Editing a nanobody against adenosylmethionine decarboxylase

The target is adenosylmethionine decarboxylase from Bacteroidota: MVGKHFILDVFECDERSISFVKSIQELCNNLVKVLELKKVEEAYKQFQPVGVTGILLLEESHLSIHTWPEKRYVALDIFSCKSFDTSKVEDLVIQCFQTKILKPTLIDRG

The starting nanobody, numbered sequentially along its chain, is: EVQLLESGGGEVQPGGSLRLSCAASGFNFSRSALSWYRQAPGKQREWVSTILSRGLTLYAESVKGRFTISRDNAKNTLYLQMSSLRAEDTAVYYCATPRGPYVDLFSPDDMYWGQGTLVTVKP

Computed backbone of the complex, before any changes:
């Protein structure tokens, strides 16, 4: 085993909270800090009129997020060789996207 | 209107304990993130701890293991239990909550603030 891949489907999100890069960038930065990971690089794409794709290169892994405000849905992926607390991810997402409907999947890699 | 009223500050000996309270009104307390900040004389206001609506707690490195944040949604009250207090913990402590769906947990920007309560740890 070389790492864990946490896949989180998030439903019934607040549309405004998932529409724009600034909001998604703030969530991703909070996730990195809370999980005690280290960001190396990042890139975000703002879709028009709304919707965001973000990807973060971490020291030993990556984080990606894709939002569909028109579906009130977010796909969040975190892969890390370093152990991290998935319940912290869920709690931050619930707070940020104002939803209670999540589908978590955790996969061992390697 | 949002109101946050801190209490429980006072003087304490090094190694002592205090419990701060923040009575809140004017917003949906149970669905809000709630934070403590502090400001020592001559310094900028700094983040201390945050508790999220589902109970996730986060702490500044300088207070981990010594401070415990908690919330009572039935009483609309936020708490900070402080133990093993040190001289560097002397500050005015502020209760805060975000003005909107803003989730930068480590920034004082866009917060509602209380008036503060002074904690003095004697030399």
């Amino acid at each position: 085993m070389v790492g864990k891949h946490f896949i989180l489907d998030v439903f019934e999100c607040d549309e405004r909270s998932i529409s724009f890069v600034k909001s998604i960038q703030e969530l991703c930065n909070n996730l990195v800090k809370v999980l005690e990971l280290k960001k190396v690089e990042e890139a975000y794409k703002q879709f028009q009129p709304v919707g965001v794709t973000g990807i973060l290169l971490l020291e030993e892994s990556h984080l990606s997020i894709h939002t569909w405000p028109e579906k009130r849905y977010v796909a969040l992926d975190i892969f890390s060789c370093k152990s991290f607390d998935t319940s912290k991810v869920e709690d931050l997402v619930i707070q940020c996207f104002q939803t209670k409907i999540l589908k978590p999947t955790l996969i061992d890699r390697g | 209107e949002v109101q946050l009223l801190e209490s429980g500050g006072g003087e304490v000996q090094p190694g002592g304990s205090l419990r701060l309270s923040c009575a809140a009104s004017g917003f949906n307390f149970s669905r809000s993130a709630l934070s403590w900040y502090r400001q020592a004389p001559g310094k900028q206001r700094e983040w201390v701890s945050t508790i999220l609506s589902r109970g996730l707690t986060l702490y500044a490195e300088s207070v981990k293991g010594r401070f415990t944040i908690s919330r009572d949604n039935a009483k609309n009250t936020l708490y900070l239990q402080m133990s093993s207090l040190r001289a560097e913990d002397t500050a005015v402590y502020y209760c805060a909550t975000p003005r909107g769906p803003y989730v930068d947990l480590f920034s004082p920007d866009d917060m509602y603030w209380g008036q503060g309560t002074l904690v003095t740890v004697k030399p």

All structures and binding changes here are computed predictions, not measurements.

What does p.Ala33His do in the binder's CDR1? Predicted affinity decreases sharply. Ala33 rests against target Gln95, and the histidine mutant cannot be placed reliably on the target. The ring is probably too large for a space that suits a methyl group.

How does p.Val103Asp fare in CDR3? It is expected to hurt. Val103 hydrogen-bonds through its backbone to target Asn30, whereas the mutant's placement is uncertain. Repulsion between the new carboxylate and nearby target Glu26 is a plausible cause.

Wait for no new lead here: the starting design stays in place.

Editing restarts below with the figures in position.

---

Editing a nanobody against adenosylmethionine decarboxylase

The target is adenosylmethionine decarboxylase from Bacteroidota, and the sequences and first two mutants are given above.

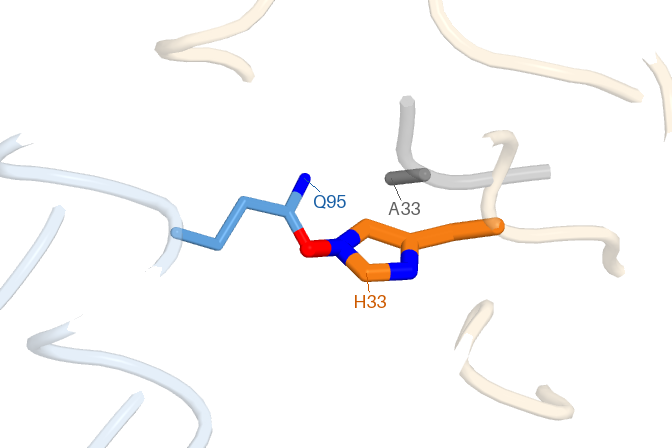
The p.Ala33His edit near target Gln95, with the old side chain gray, the new one orange and target residues blue. In every panel, a dashed line is a polar contact in that particular model; only those that persist from model to model count as bonds in the text.



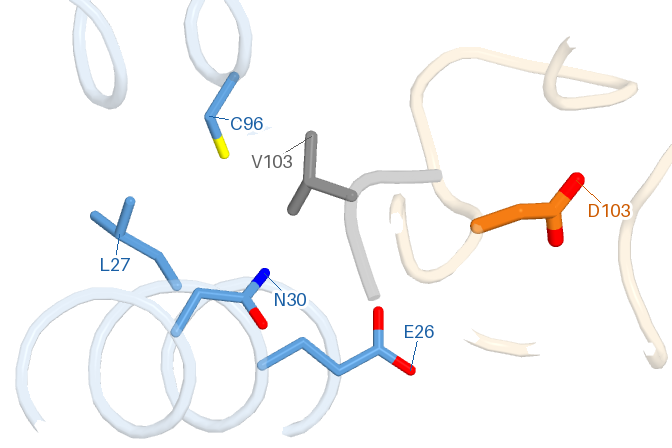
The p.Val103Asp edit, laid onto the earlier pose, with target Glu26, Leu27, Asn30 and Cys96.

What about p.Val103Gln? Predicted affinity is essentially unchanged, so the starting design remains the current lead. In place of valine's backbone bond to target Asn30, glutamine only brushes target Glu26 and Asn30. A neutral side chain seems acceptable here without adding much.

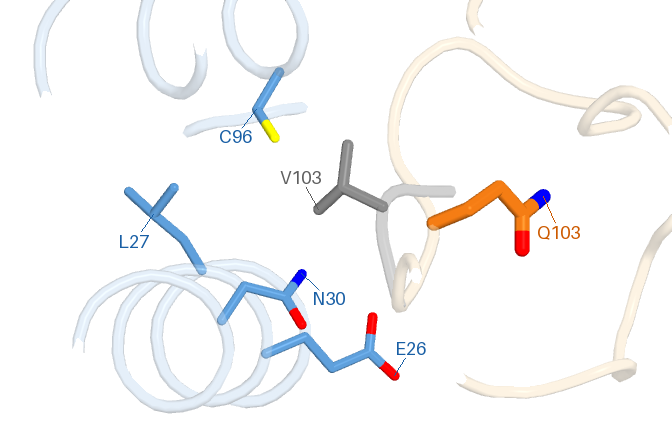
The p.Val103Gln edit with target Glu26, Leu27, Asn30 and Cys96.

What follows from pairing p.Arg99Lys with p.Gly100Gln in CDR3? Predicted affinity increases, and this mutant becomes the current lead. Neither position holds a lasting contact with the target before or after, but binder Phe106 gains packing against target Asn30. The loop may settle differently, though neither edit can be credited alone.

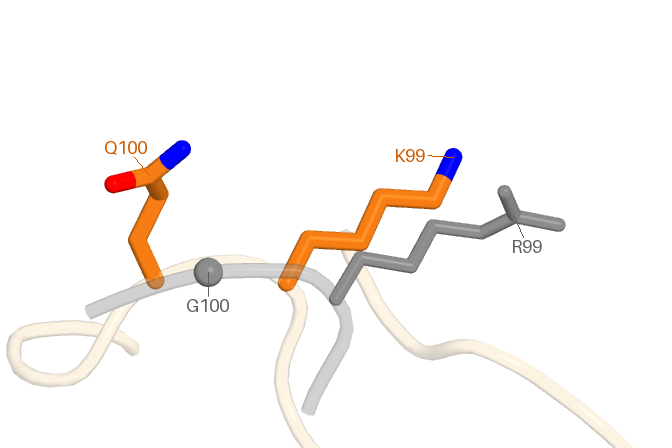
The p.Arg99Lys and p.Gly100Gln edits, with no target residue close enough to draw.

How do p.Leu52Gln in CDR2 and p.Pro101Arg in CDR3 fare together? They are expected to hurt badly. Leu52 lies against target Asp91, Leu92 and Gln95, and Pro101 against target Cys96 and Gln98, while the mutant has no dependable binding geometry. Lost hydrophobic packing, a less rigid loop or both could be responsible.

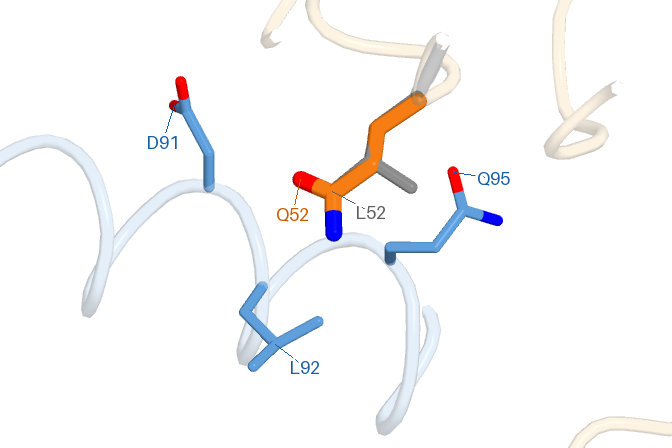
The p.Leu52Gln edit, laid onto the earlier pose, with target Asp91, Leu92 and Gln95.

What does p.Tyr102Trp do in CDR3? It is expected to help, and it joins the current lead. Tyrosine hydrogen-bonds to target Arg16 and touches target Ser17 and Ser23. Tryptophan gives up that bond but packs against all three and target Glu26. Its broader ring probably covers this patch better, even though binder Asp110 now sits near the like charge of target Glu26.

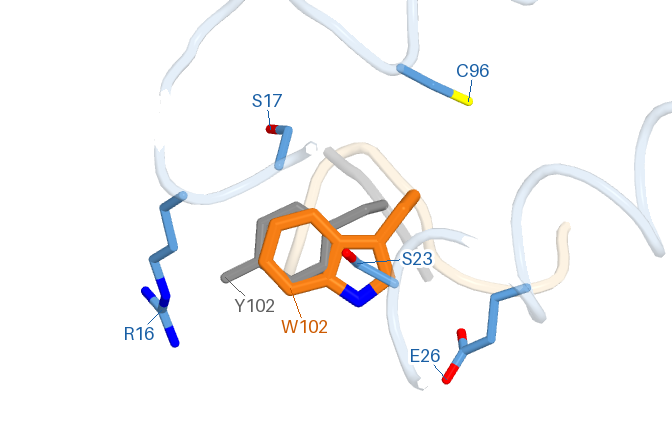
The p.Tyr102Trp edit with target Arg16, Ser17, Ser23, Glu26 and Cys96.

What if p.Trp102Tyr is combined with p.Phe106Ser in the same loop? Predicted affinity decreases steeply, and the mutant's placement is unresolved. It lacks both the broad ring at 102 and the phenyl ring that leans on target Lys33 and Val34. Since the previous lead docks with Tyr102, losing Phe106 probably accounts for much of the damage.

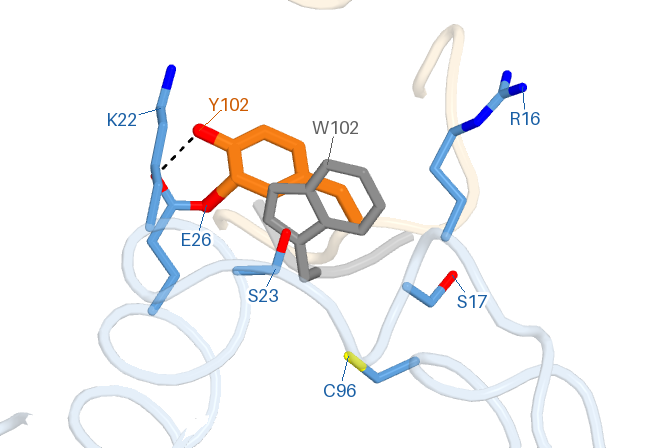
The p.Trp102Tyr edit with target Arg16, Ser17, Lys22, Ser23, Glu26 and Cys96.

How does CDR3 respond to p.Asp104Arg? The edit is expected to hurt greatly. Asp104 forms a salt bridge with target Lys33 and a backbone hydrogen bond to target Glu26, and no convincing complex emerges with arginine. Reversing the charge likely turns attraction to the lysine into repulsion.

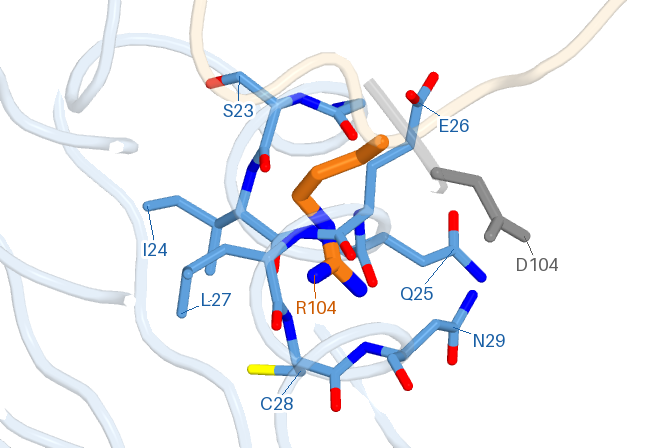
The p.Asp104Arg edit, laid onto the earlier pose, with target residues Lys22 through Asn29.

What happens with p.Arg54Phe in CDR2? There is a large decrease in predicted affinity. Arg54 makes a salt bridge to target Asp91 and rests on target Ile94, whereas the mutant cannot be positioned with confidence. Phenylalanine offers hydrophobic surface but no charge, suggesting that the salt bridge matters.

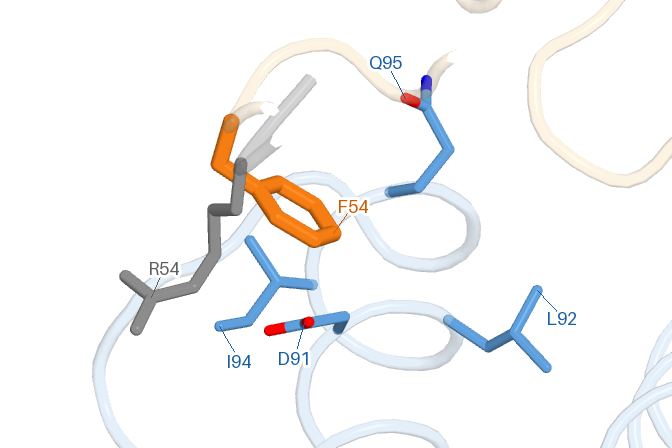
The p.Arg54Phe edit with target Asp91, Leu92, Ile94 and Gln95.

And when p.Arg54Phe comes with p.Phe106Asp in CDR3? The pair is expected to hurt severely, and the binding geometry is again uncertain. The mutant removes both the charge that pairs with target Asp91 and the ring against target Lys33 and Val34. Because p.Arg54Phe is so costly alone, the aspartate's effect cannot be separated out.

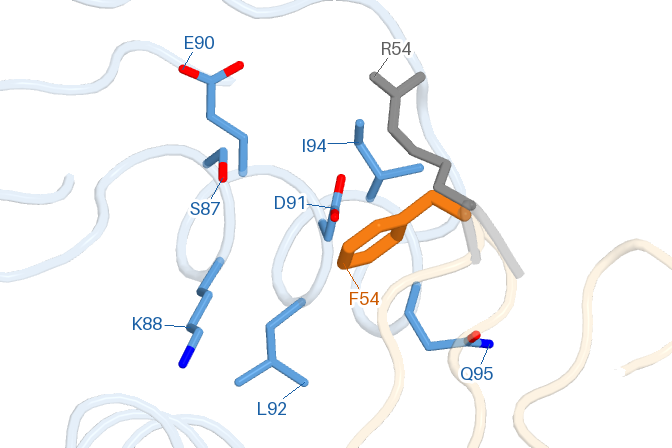
The p.Arg54Phe edit, laid onto the earlier pose, with target residues including Lys88, Asp91 and Ile94.

What does p.Ser32Ala change in CDR1? Predicted affinity stays about level, and the edit is not kept. Both side chains merely graze target Gln95. Elsewhere, target Glu26 loses its packing with binder Trp102 and its bond to the backbone of binder Asp104, but also its unfavorable proximity to binder Asp110. These changes may offset one another.

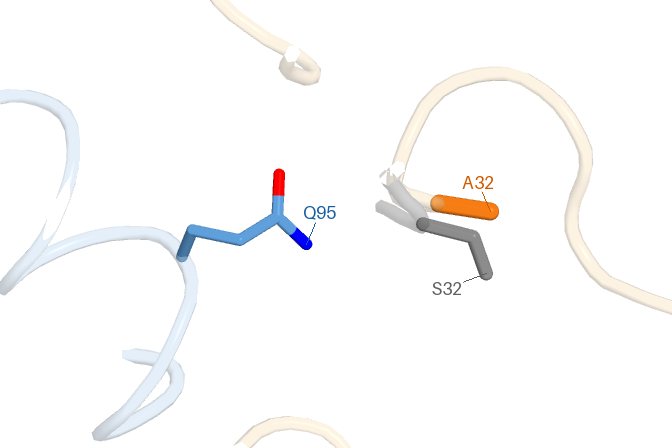
The p.Ser32Ala edit with target Gln95.

What comes of p.Gln100Glu with p.Val103Gly in CDR3? Predicted affinity increases, and both edits enter the current lead. Where glutamine hardly reaches target Arg16, Glu100 forms a salt bridge with it. Gly103 keeps the backbone bond to target Asn30, which needs no side chain. Target Glu26 gains a hydrogen bond from binder Trp102 and loses the one from binder Asp104. The new charge pair is a likely contributor, but glycine's flexibility may matter too.

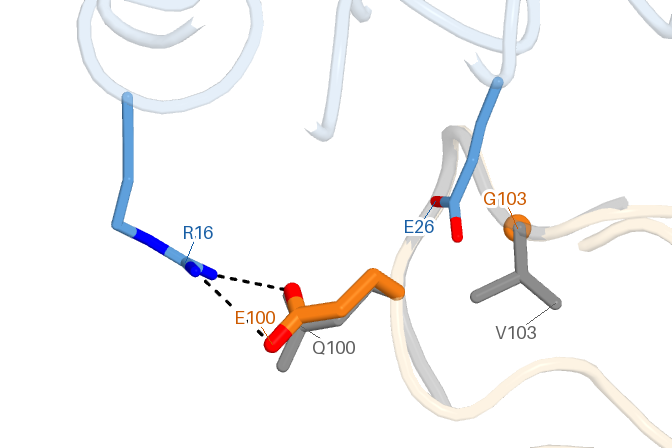
The p.Val103Gly and p.Gln100Glu edits with target Arg16 and Glu26.

How does p.Met111Leu fare in CDR3? It is expected to hurt a great deal. Neither residue touches the target consistently, so direct contacts do not explain this. Binder Arg31 loses a hydrogen bond to the backbone of target Gln98, and binder Pro101 loses its packing against target Cys96. Methionine may support the shape of the binding loops.

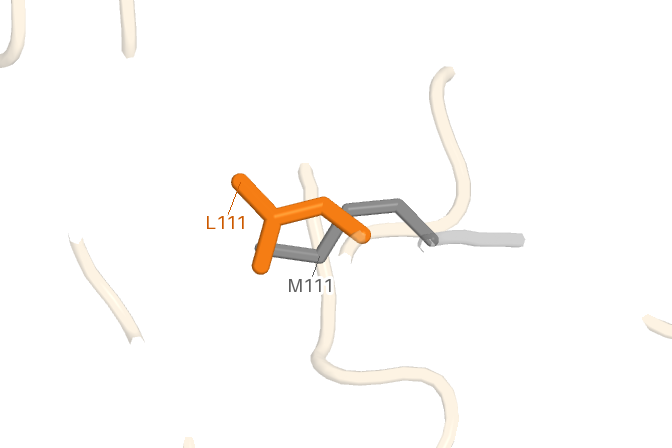
The p.Met111Leu edit, with no target residue close enough to draw.

What do p.Ala33Asn in CDR1 and p.Leu105Tyr in CDR3 do together? Predicted affinity decreases greatly, with no trustworthy placement for the mutant. In the current lead, Ala33 meets target Gln95 and Leu105 meets target Asn30, each through packing and a backbone hydrogen bond. Either larger side chain could crowd its close fit, as histidine seems to at position 33.

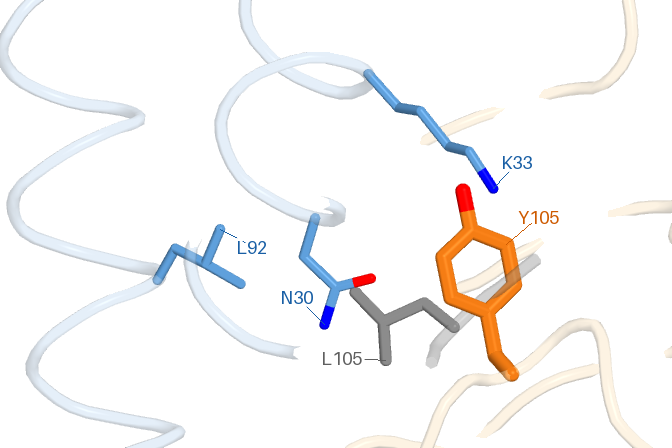
The p.Leu105Tyr edit, laid onto the earlier pose, with target Asn30, Lys33 and Leu92.

What is the effect of p.Asp110Gly in CDR3? It is expected to make little difference, and the current lead stands. Aspartate sits near the like-charged target Glu26, while glycine makes no persistent contact. The repulsion may be weak, or its relief may be balanced by a looser loop.

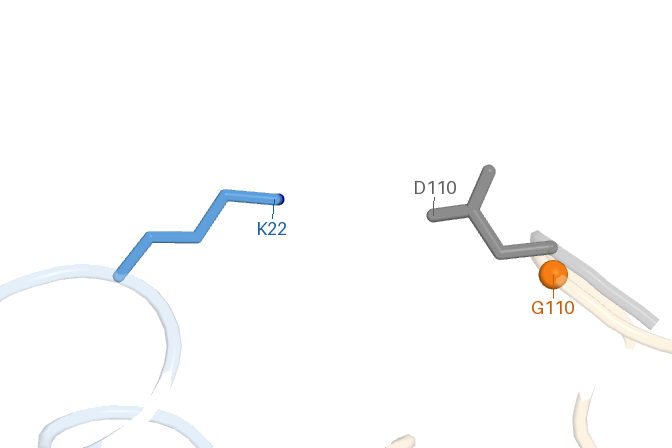
The p.Asp110Gly edit with target Lys22.

How does CDR1 take p.Asn28Thr together with p.Ser32Ala? Predicted affinity holds roughly steady, and neither edit is carried forward. Position 28 has no regular contact with the target in either form, and position 32 still only skims target Gln95, consistent with minor roles for both.

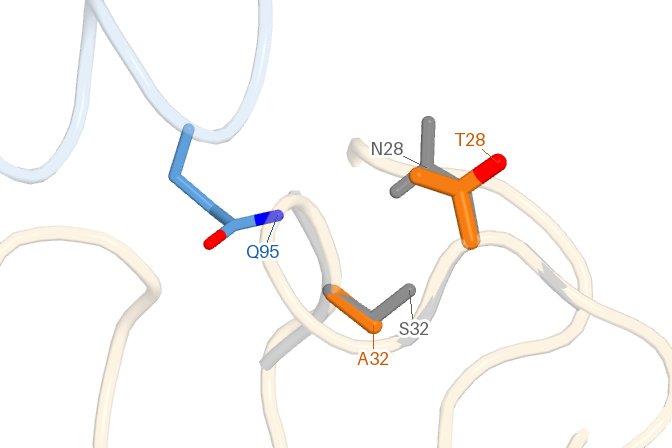
The p.Ser32Ala and p.Asn28Thr edits with target Gln95.

The best design overall carries p.Arg99Lys, p.Gly100Glu, p.Tyr102Trp and p.Val103Gly. Its predicted affinity is far above that of the starting design, and its interface is modelled with confidence.

Its sequence is: EVQLLESGGGEVQPGGSLRLSCAASGFNFSRSALSWYRQAPGKQREWVSTILSRGLTLYAESVKGRFTISRDNAKNTLYLQMSSLRAEDTAVYYCATPKEPWGDLFSPDDMYWGQGTLVTVKP

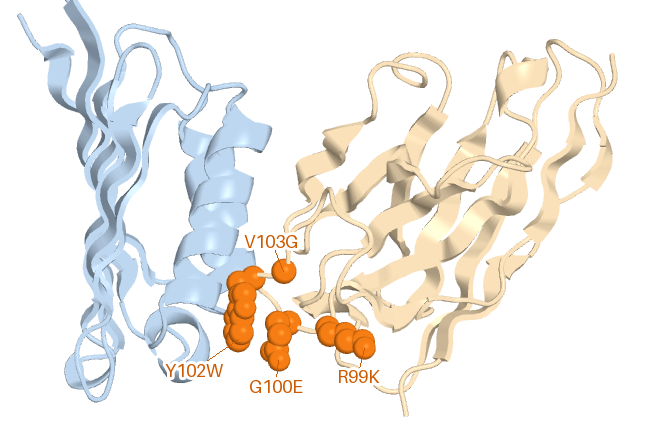
The whole final complex, with the target pale blue, the binder pale orange and side chains that differ from the start as orange spheres.

Against the target helix bearing Asp91 and Gln95, the predictions favor a binder with a small residue at 33, a positive Arg54 to pair with target Asp91, and probably a hydrophobic Leu52. Binder Arg31 and Ser53 add hydrogen bonds to target Gln95.

In CDR3, they favor a broad aromatic Trp102 over target Arg16, Ser17, Ser23 and Glu26, an acidic Asp104 facing target Lys33, and probably the ring of Phe106 against target Lys33 and Val34. Binder Glu100, which pairs with target Arg16, is favored in combination with Gly103, while the backbones of binder positions 103 and 105 hold target Asn30.

The predictions argue against bulk at binder position 33, a negative charge at 103, and breaking the salt bridges at 54 or 104. They also favor keeping binder Met111, where even a conservative replacement is costly despite the lack of steady contact with the target.